The target is an EfeO-type cupredoxin-like domain-containing protein from Actinoplanes, possibly a single domain of it.

Target sequence: MKRADIAFAAVGMVLLAGCSQASAAHAVTGCSSAAPGTVTVTAAVLDGRADPAPHRVAVPLGGTVQVQISADRVRQVHIHGYDLEYDAAPGTPGCVSFTADRAGLFDVEAHPDTLLVQLEVR

The site is a patch of β-strands and neighbouring loops, and the binder is a 65-residue minibinder.

Starting binder: DPNLLELPPDFDFDDFWRQFPEMEQVPGYSYYIDDSGKIQVEFYSPEKRAELAPYFNEYRRRKGQ

The two are predicted to dock like this:
Amino acid sequence: MKRADIAFAAVGMVLLAGCSQASAAHAVTGCSSAAPGTVTVTAAVLDGRADPAPHRVAVPLGGTVQVQISADRVRQVHIHGYDLEYDAAPGTPGCVSFTADRAGLFDVEAHPDTLLVQLEVR
Amino acid sequence: DPNLLELPPDFDFDDFWRQFPEMEQVPGYSYYIDDSGKIQVEFYSPEKRAELAPYFNEYRRRKGQ
């Protein structure tokens, strides 16, 4: 008795899709691989300045966001509006993933007073 | 809350930033829709409130809000 086999044809195609290549674990130190459809935000605070310069990132309301912040000194990162605070340190980027379930405009800030990114959730 | 400013529910941020482009990416404030559906601007310090709140108040004055 052999059946279960009809679905096997699709399995081969999944492997060919190479979805695992998007799971660059070394590219996201301290972050899990992002699910498809996640808005990924990467920024750095270097010598007290944002790199790249501050910019706005659009996020769908209810969407998943992954924020990775690199720093040249230990810095506390604050995602306003979601009350997420975490550290970033040299060689240990700060990383958080969350569901953007509040509409608005929210600063990602490295304390003290360094704006990195604005998340526009709508 | 001394660092919150409530805005009318029909406040048009796109028009606000069109009239005050310098407010589009200035550090020191966020806004959000709270659990009751109200628009809240949060300033990060009293100094930022003093600097930035006047832009919101002037826009509201121009619009009769």

At the start, the binder's second strand lies along target residues R102 to D107, with backbone hydrogen bonds from binder Y31 to target L105 and from binder I33 to target A103. Binder W17 rests against target R56 and L105, and binder Y44 meets target H80 and D107. Every structure and binding effect described here is computed rather than measured.

Problem: Evaluate how Y to S at position 32 affects the starting binder.

Solution: It probably outperforms the start, and the change is kept. On the second strand, tyrosine lies against target R102 and F106, while serine touches only F106. The contacts do not explain the gain.

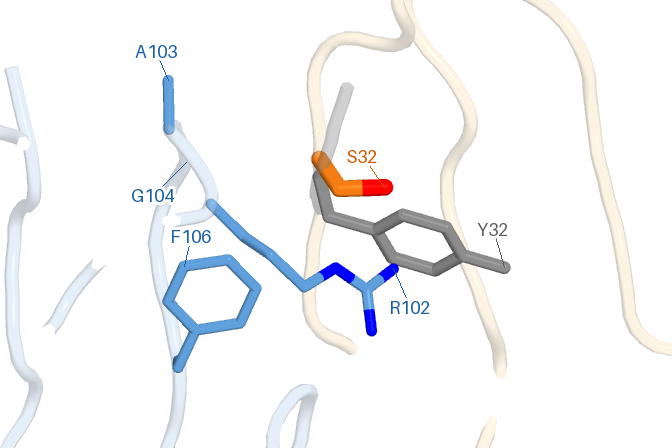
Y to S at position 32, with the old side chain gray, the new one orange, and target R102, A103, G104 and F106 blue. Throughout, dashed lines are the polar contacts of just the one model drawn; the text follows the consensus of the predictions, so the two can differ.

Problem: If the binder carried S to T at position 30, would binding get stronger?

Solution: No, it is predicted to weaken, so serine stays. This strand serine sits against target F106, whereas the threonine variant cannot be placed reliably. Its branched side chain may fit poorly here.

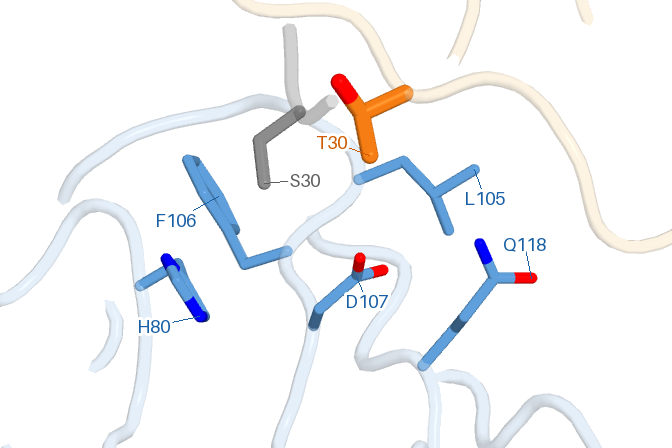
S to T at position 30, near target H80, F106 and D107.

Problem: Does Q to D at position 25, with Y to S at position 44, make the association less stable?

Solution: No, predicted stability is about the same, and neither loop change is kept. Position 25 trades a hydrogen bond to the target's P54 backbone for a glancing contact with R56, and position 44 lets go of target H80 and D107. New contacts elsewhere, including a salt bridge from binder D14 to target R122, may compensate.

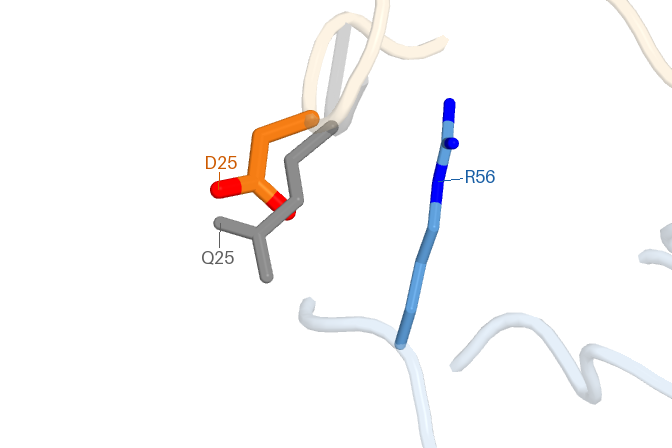
Q to D at position 25, near target R56, with the old binder laid onto the new pose.

Problem: Evaluate P to A at position 27 against the best design so far.

Solution: It probably underperforms, so proline stays. This loop residue only grazes target D107, D113 and L115, and the alanine variant has no dependable bound structure. Such light contacts leave the loss unexplained.

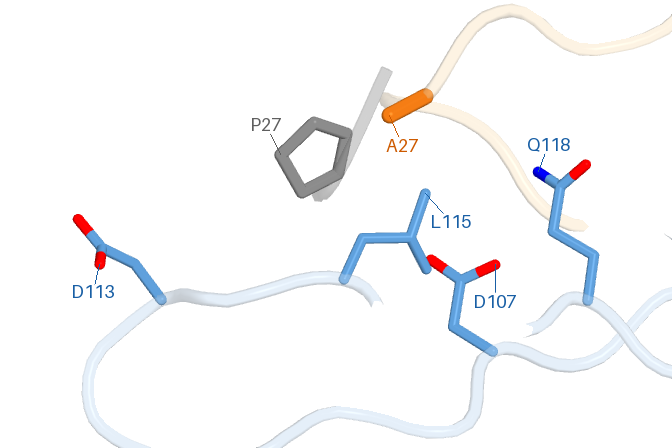
P to A at position 27, near target D107, D113 and L115.

Problem: With Q to F at position 25 and Y to R at position 44, would binding get stronger?

Solution: Yes, it is predicted to get far stronger, and both changes are kept. Binder F25 replaces glutamine's hydrogen bond with a ring spread across target P54, H55, R56 and Q118. Binder R44 still touches target H80 but exchanges D107 for salt bridges with the acidic E109 and D113. Binder E24 also pairs with target R56, and binder S30 hydrogen-bonds to the target's D107 backbone. This variant cannot separate the two changes.

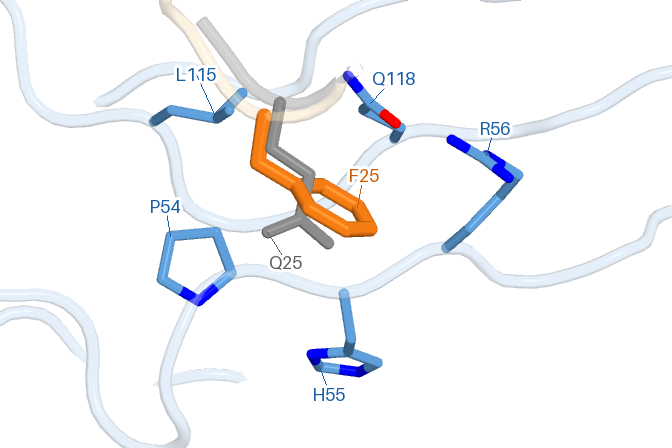
Q to F at position 25, near target P54, H55, R56 and Q118.

Problem: Does W to E at position 17, with F to Y at position 25, make the association less stable?

Solution: Yes, it is modelled as far less stable, and both are dropped. In the first helix, glutamate forms a salt bridge with target R56 but gives up tryptophan's broad contact with R56 and L105. Binder Y25 retains target H55 and R56 but not P54 or Q118, and binder E24 loses its salt bridge. Either change could be responsible.

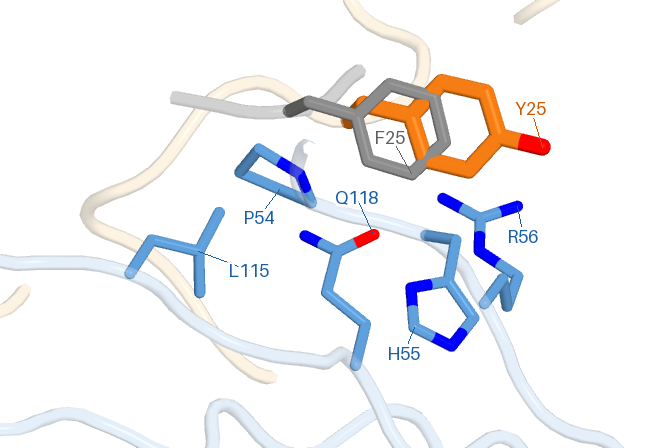
F to Y at position 25, near target P54, H55, R56 and Q118.

Problem: Evaluate I to R at position 33 together with R to Q at position 44.

Solution: The pair probably falls far below the best design so far and is dropped. Binder R33 keeps the backbone hydrogen bond to target A103 but loses isoleucine's nonpolar contact there. The binder's neutral Q44 forfeits the salt bridges and merely brushes target H80 and D107. Both losses may matter.

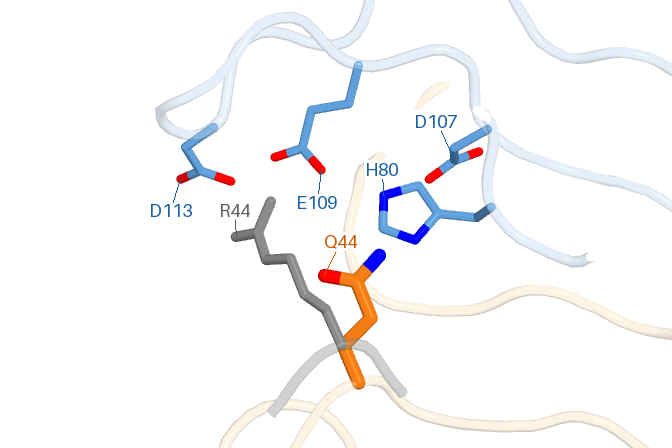
R to Q at position 44, near target H80, D107, E109 and D113.

Problem: If the binder carried E to Q at position 24, would binding get stronger?

Solution: No, it is expected to weaken greatly, so glutamate stays. In this loop, glutamate forms a salt bridge with target R56, and its backbone hydrogen-bonds to target Q118. Glutamine leaves just a backbone hydrogen bond to R56. Since the side chains are similar in size, the negative charge likely matters.

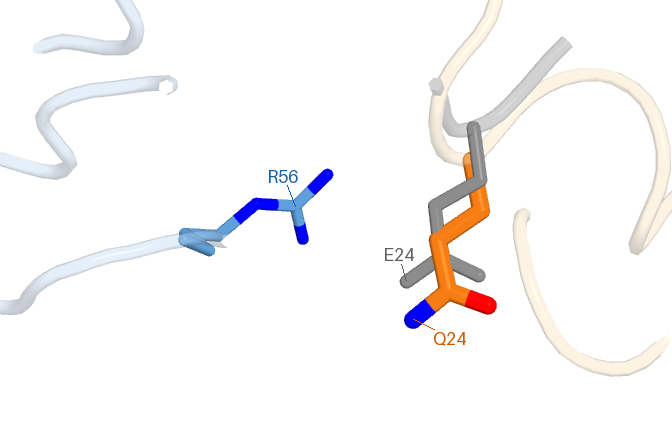
E to Q at position 24, near target R56.

Problem: Does S to T at position 30 destabilize the association now that the binder carries F25 and R44?

Solution: Yes, predicted stability falls sharply, and serine stays. Threonine touches target F106 and D107 but lacks serine's hydrogen bond to the D107 backbone. Binder E24 also loses target Q118, and binder R44 loses target H80, suggesting that branching near the backbone disturbs the wider fit.

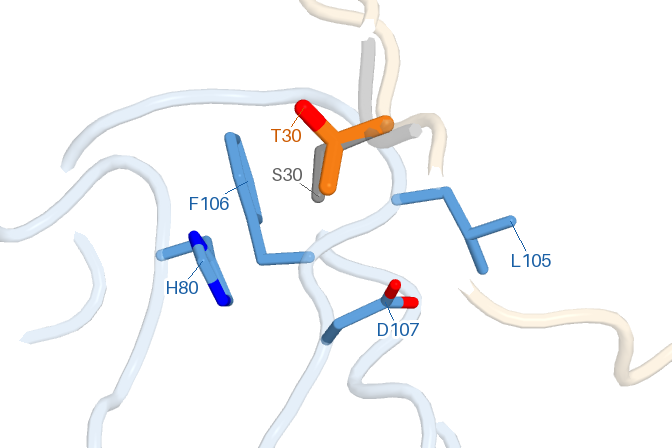
S to T at position 30, near target H80, L105, F106 and D107.

Problem: Evaluate P to A at position 27 on this same design.

Solution: It probably matches the best design so far and is not kept. Both residues skim the target around D107, D113 and L115. Binder G28 gains a backbone hydrogen bond to target D107, while binder I33 loses its close fit against target A103. The earlier penalty for this change apparently depends on the surrounding sequence.

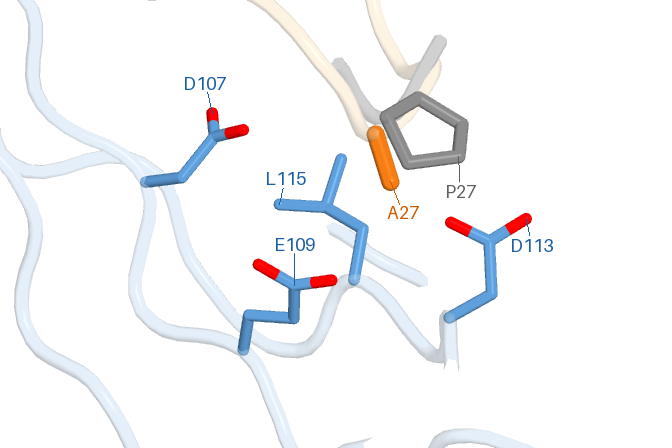
P to A at position 27, near target D107, E109, D113 and L115.

Problem: With F to V at position 25, would binding get stronger?

Solution: No, computed binding is far weaker, so phenylalanine stays. Valine reaches target P54 and H55 but not R56 or Q118. Binder E24 loses its salt bridge, and binder W17 leaves target L105. Valine seems too small to replace the ring.

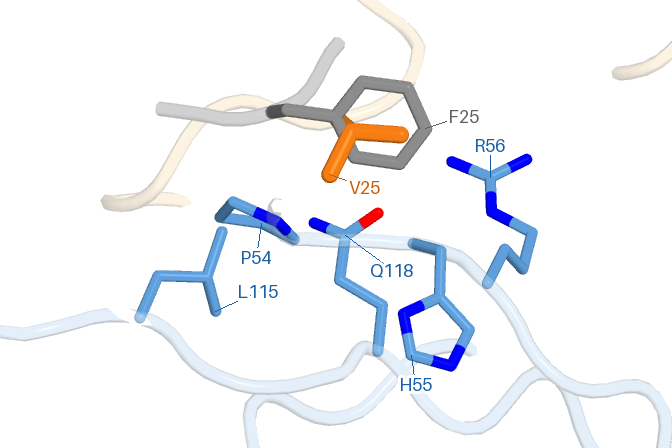
F to V at position 25, near target P54, H55, R56 and Q118.

Problem: Does W to Y at position 17, with K to Y at position 48, make the association less stable?

Solution: Yes, it is predicted to be far less stable, and both are dropped. Beforehand, binder W17 covers target R56 and L105, while binder K48, in the second helix, hardly reaches target D113. The variant cannot be positioned reliably. Shrinking the ring at position 17 is a plausible cause, but it is not isolated.

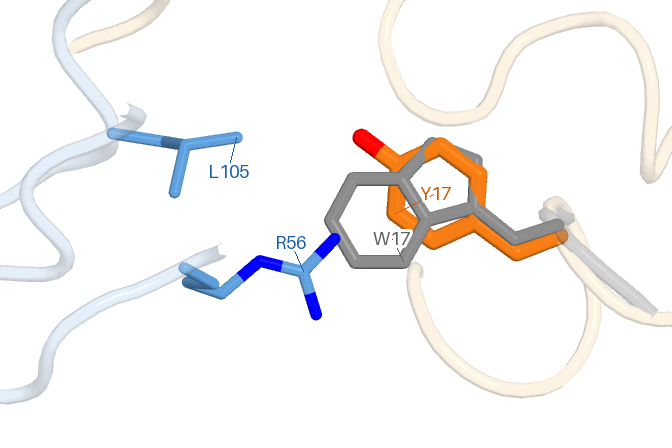
W to Y at position 17, near target R56 and L105, with the variant laid onto the earlier design's pose.

Problem: Evaluate F to M at position 25.

Solution: It probably underperforms the best design so far by a wide margin and is dropped. Phenylalanine spans target P54, H55, R56 and Q118, while methionine yields no trustworthy bound arrangement. Hydrophobicity alone seems insufficient, and a flat, rigid ring may be needed.

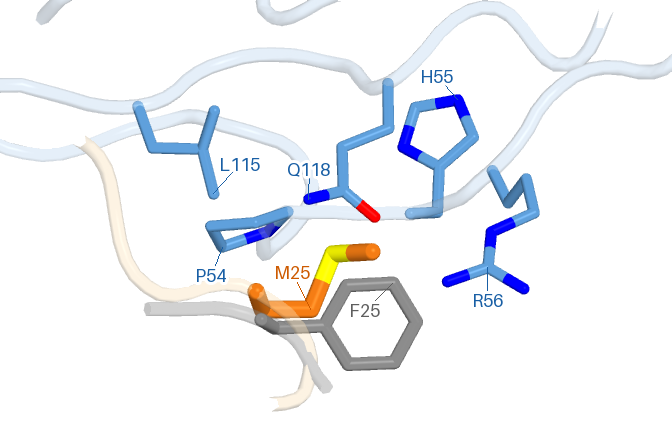
F to M at position 25, near target P54, H55, R56 and Q118.

Problem: If the binder carried I to V at position 33, would binding get stronger?

Solution: No, it is predicted to weaken, so isoleucine stays. Both strand residues nestle against target A103 and share a backbone hydrogen bond with it. The contacts show no cause, though valine offers less nonpolar surface.

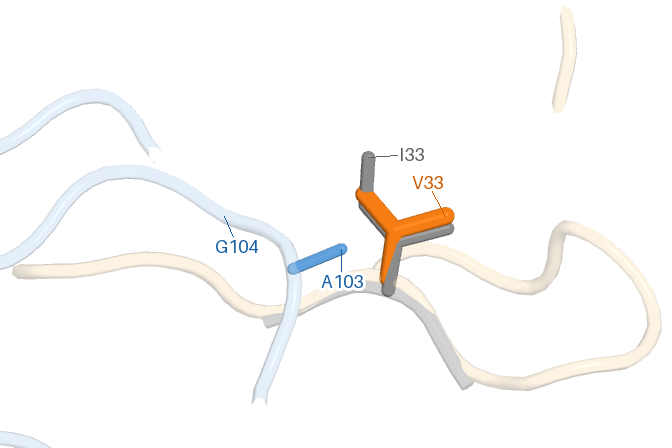
I to V at position 33, near target A103 and G104.

Problem: Does S to Y at position 30, with Y to W at position 31, make the association less stable?

Solution: Yes, modelled stability drops steeply, and neither is kept. Binder Y30 reaches target H80 and G81 as well as F106, but loses the hydrogen bond to D107. Binder W31 preserves tyrosine's contacts with target G104 and L105. Enlarging adjacent strand residues may strain the fit, but neither can be singled out.

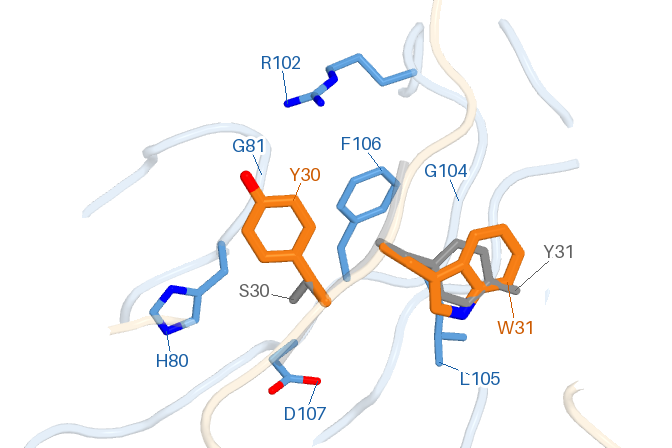
S to Y at position 30 and Y to W at position 31, near target H80, G81, G104, L105 and F106.

Problem: Evaluate P to A at position 27 together with R to Y at position 44.

Solution: The pair probably outperforms the best design so far, and both are kept. Binder A27 now sits against target D113, which proline only grazed. Binder Y44 stays on target H80 and trades arginine's salt bridges for close contact and a hydrogen bond with D107. Alanine alone makes little difference on this design, so the gain likely comes from tyrosine or the combination.

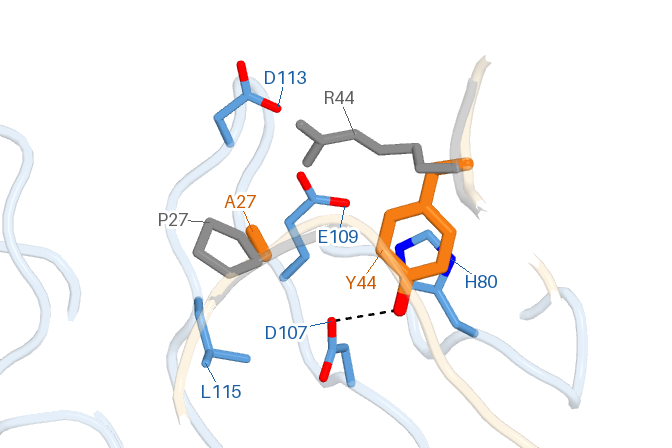
R to Y at position 44 and P to A at position 27, near target H80, D107, E109 and D113.

Problem: With S to F at position 30, would binding get stronger?

Solution: Yes, it is predicted to strengthen, and the change is kept. Phenylalanine gives up the hydrogen bond to the target's D107 backbone but covers H80, G81 and F106, which may repay the loss. Binder S32 gains a hydrogen bond to target R102, and binder Y44 reaches target E109. Tyrosine at position 30 touches the same patch, so that variant's loss may reflect its hydroxyl, the accompanying W31 or the different background.

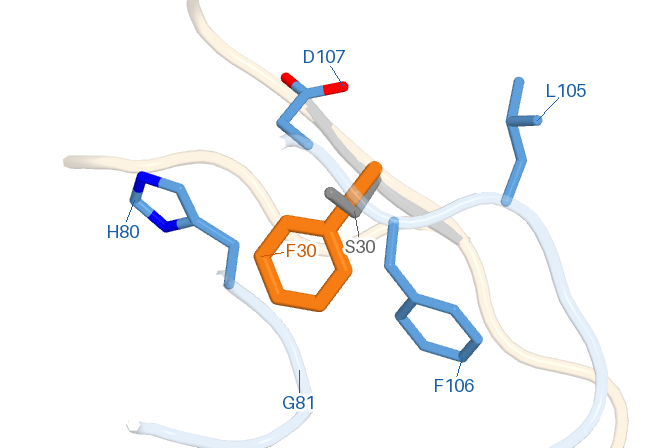
S to F at position 30, near target H80, G81 and F106.

Problem: Does K to W at position 48 make the association less stable?

Solution: No, computed stability is about the same, and lysine stays. In this design, lysine forms a salt bridge with target D113. Tryptophan instead leans on D113 and hydrogen-bonds to it, while binder F25 loses contact with target L115. The exchange appears roughly even.

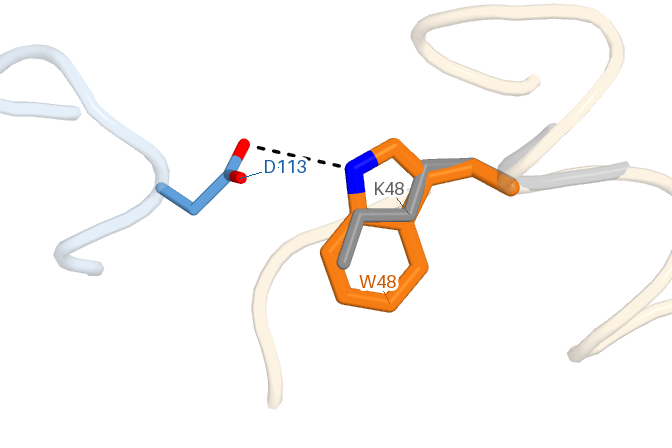
K to W at position 48, near target D113.

The best design overall carries Q to F at position 25, P to A at position 27, S to F at position 30 and Y to S at position 32, with position 44 back to tyrosine. It is predicted to bind far better than the start, and its interface is modelled with confidence.

Final binder: DPNLLELPPDFDFDDFWRQFPEMEFVAGYFYSIDDSGKIQVEFYSPEKRAELAPYFNEYRRRKGQ

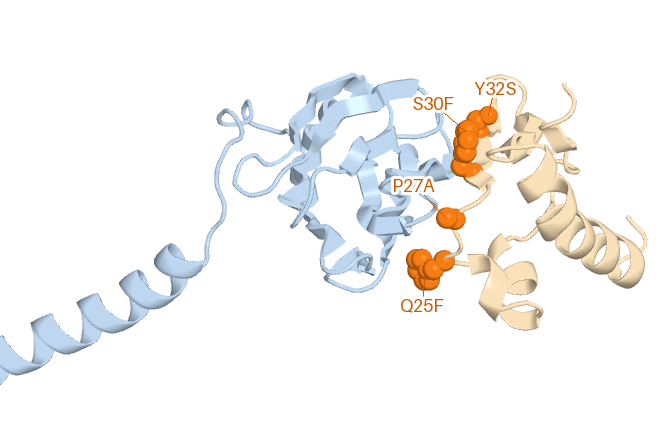
The final complex, with the target pale blue, the binder pale orange and side chains that differ from the start as orange spheres.

Against this target, the predictions favor a binder strand whose Y31 and I33 pair through the backbone with target L105 and A103. Along it, they prefer phenylalanine at position 30 over target H80, G81 and F106, a small serine at 32, and isoleucine at 33. Around target R56, they favor tryptophan at binder position 17, a negative charge at 24, and phenylalanine at 25 against target P54, H55, L115 and Q118. Facing the target's acidic D107, E109 and D113, they favor binder Y44 combined with A27, while position 48 accepts lysine or tryptophan.

The predictions argue against threonine at 30, glutamine at 24, valine or methionine at 25, and valine at 33. Replacing binder W17, or introducing Y25, W31 or R33, also looks risky, although each of these appears only alongside another change.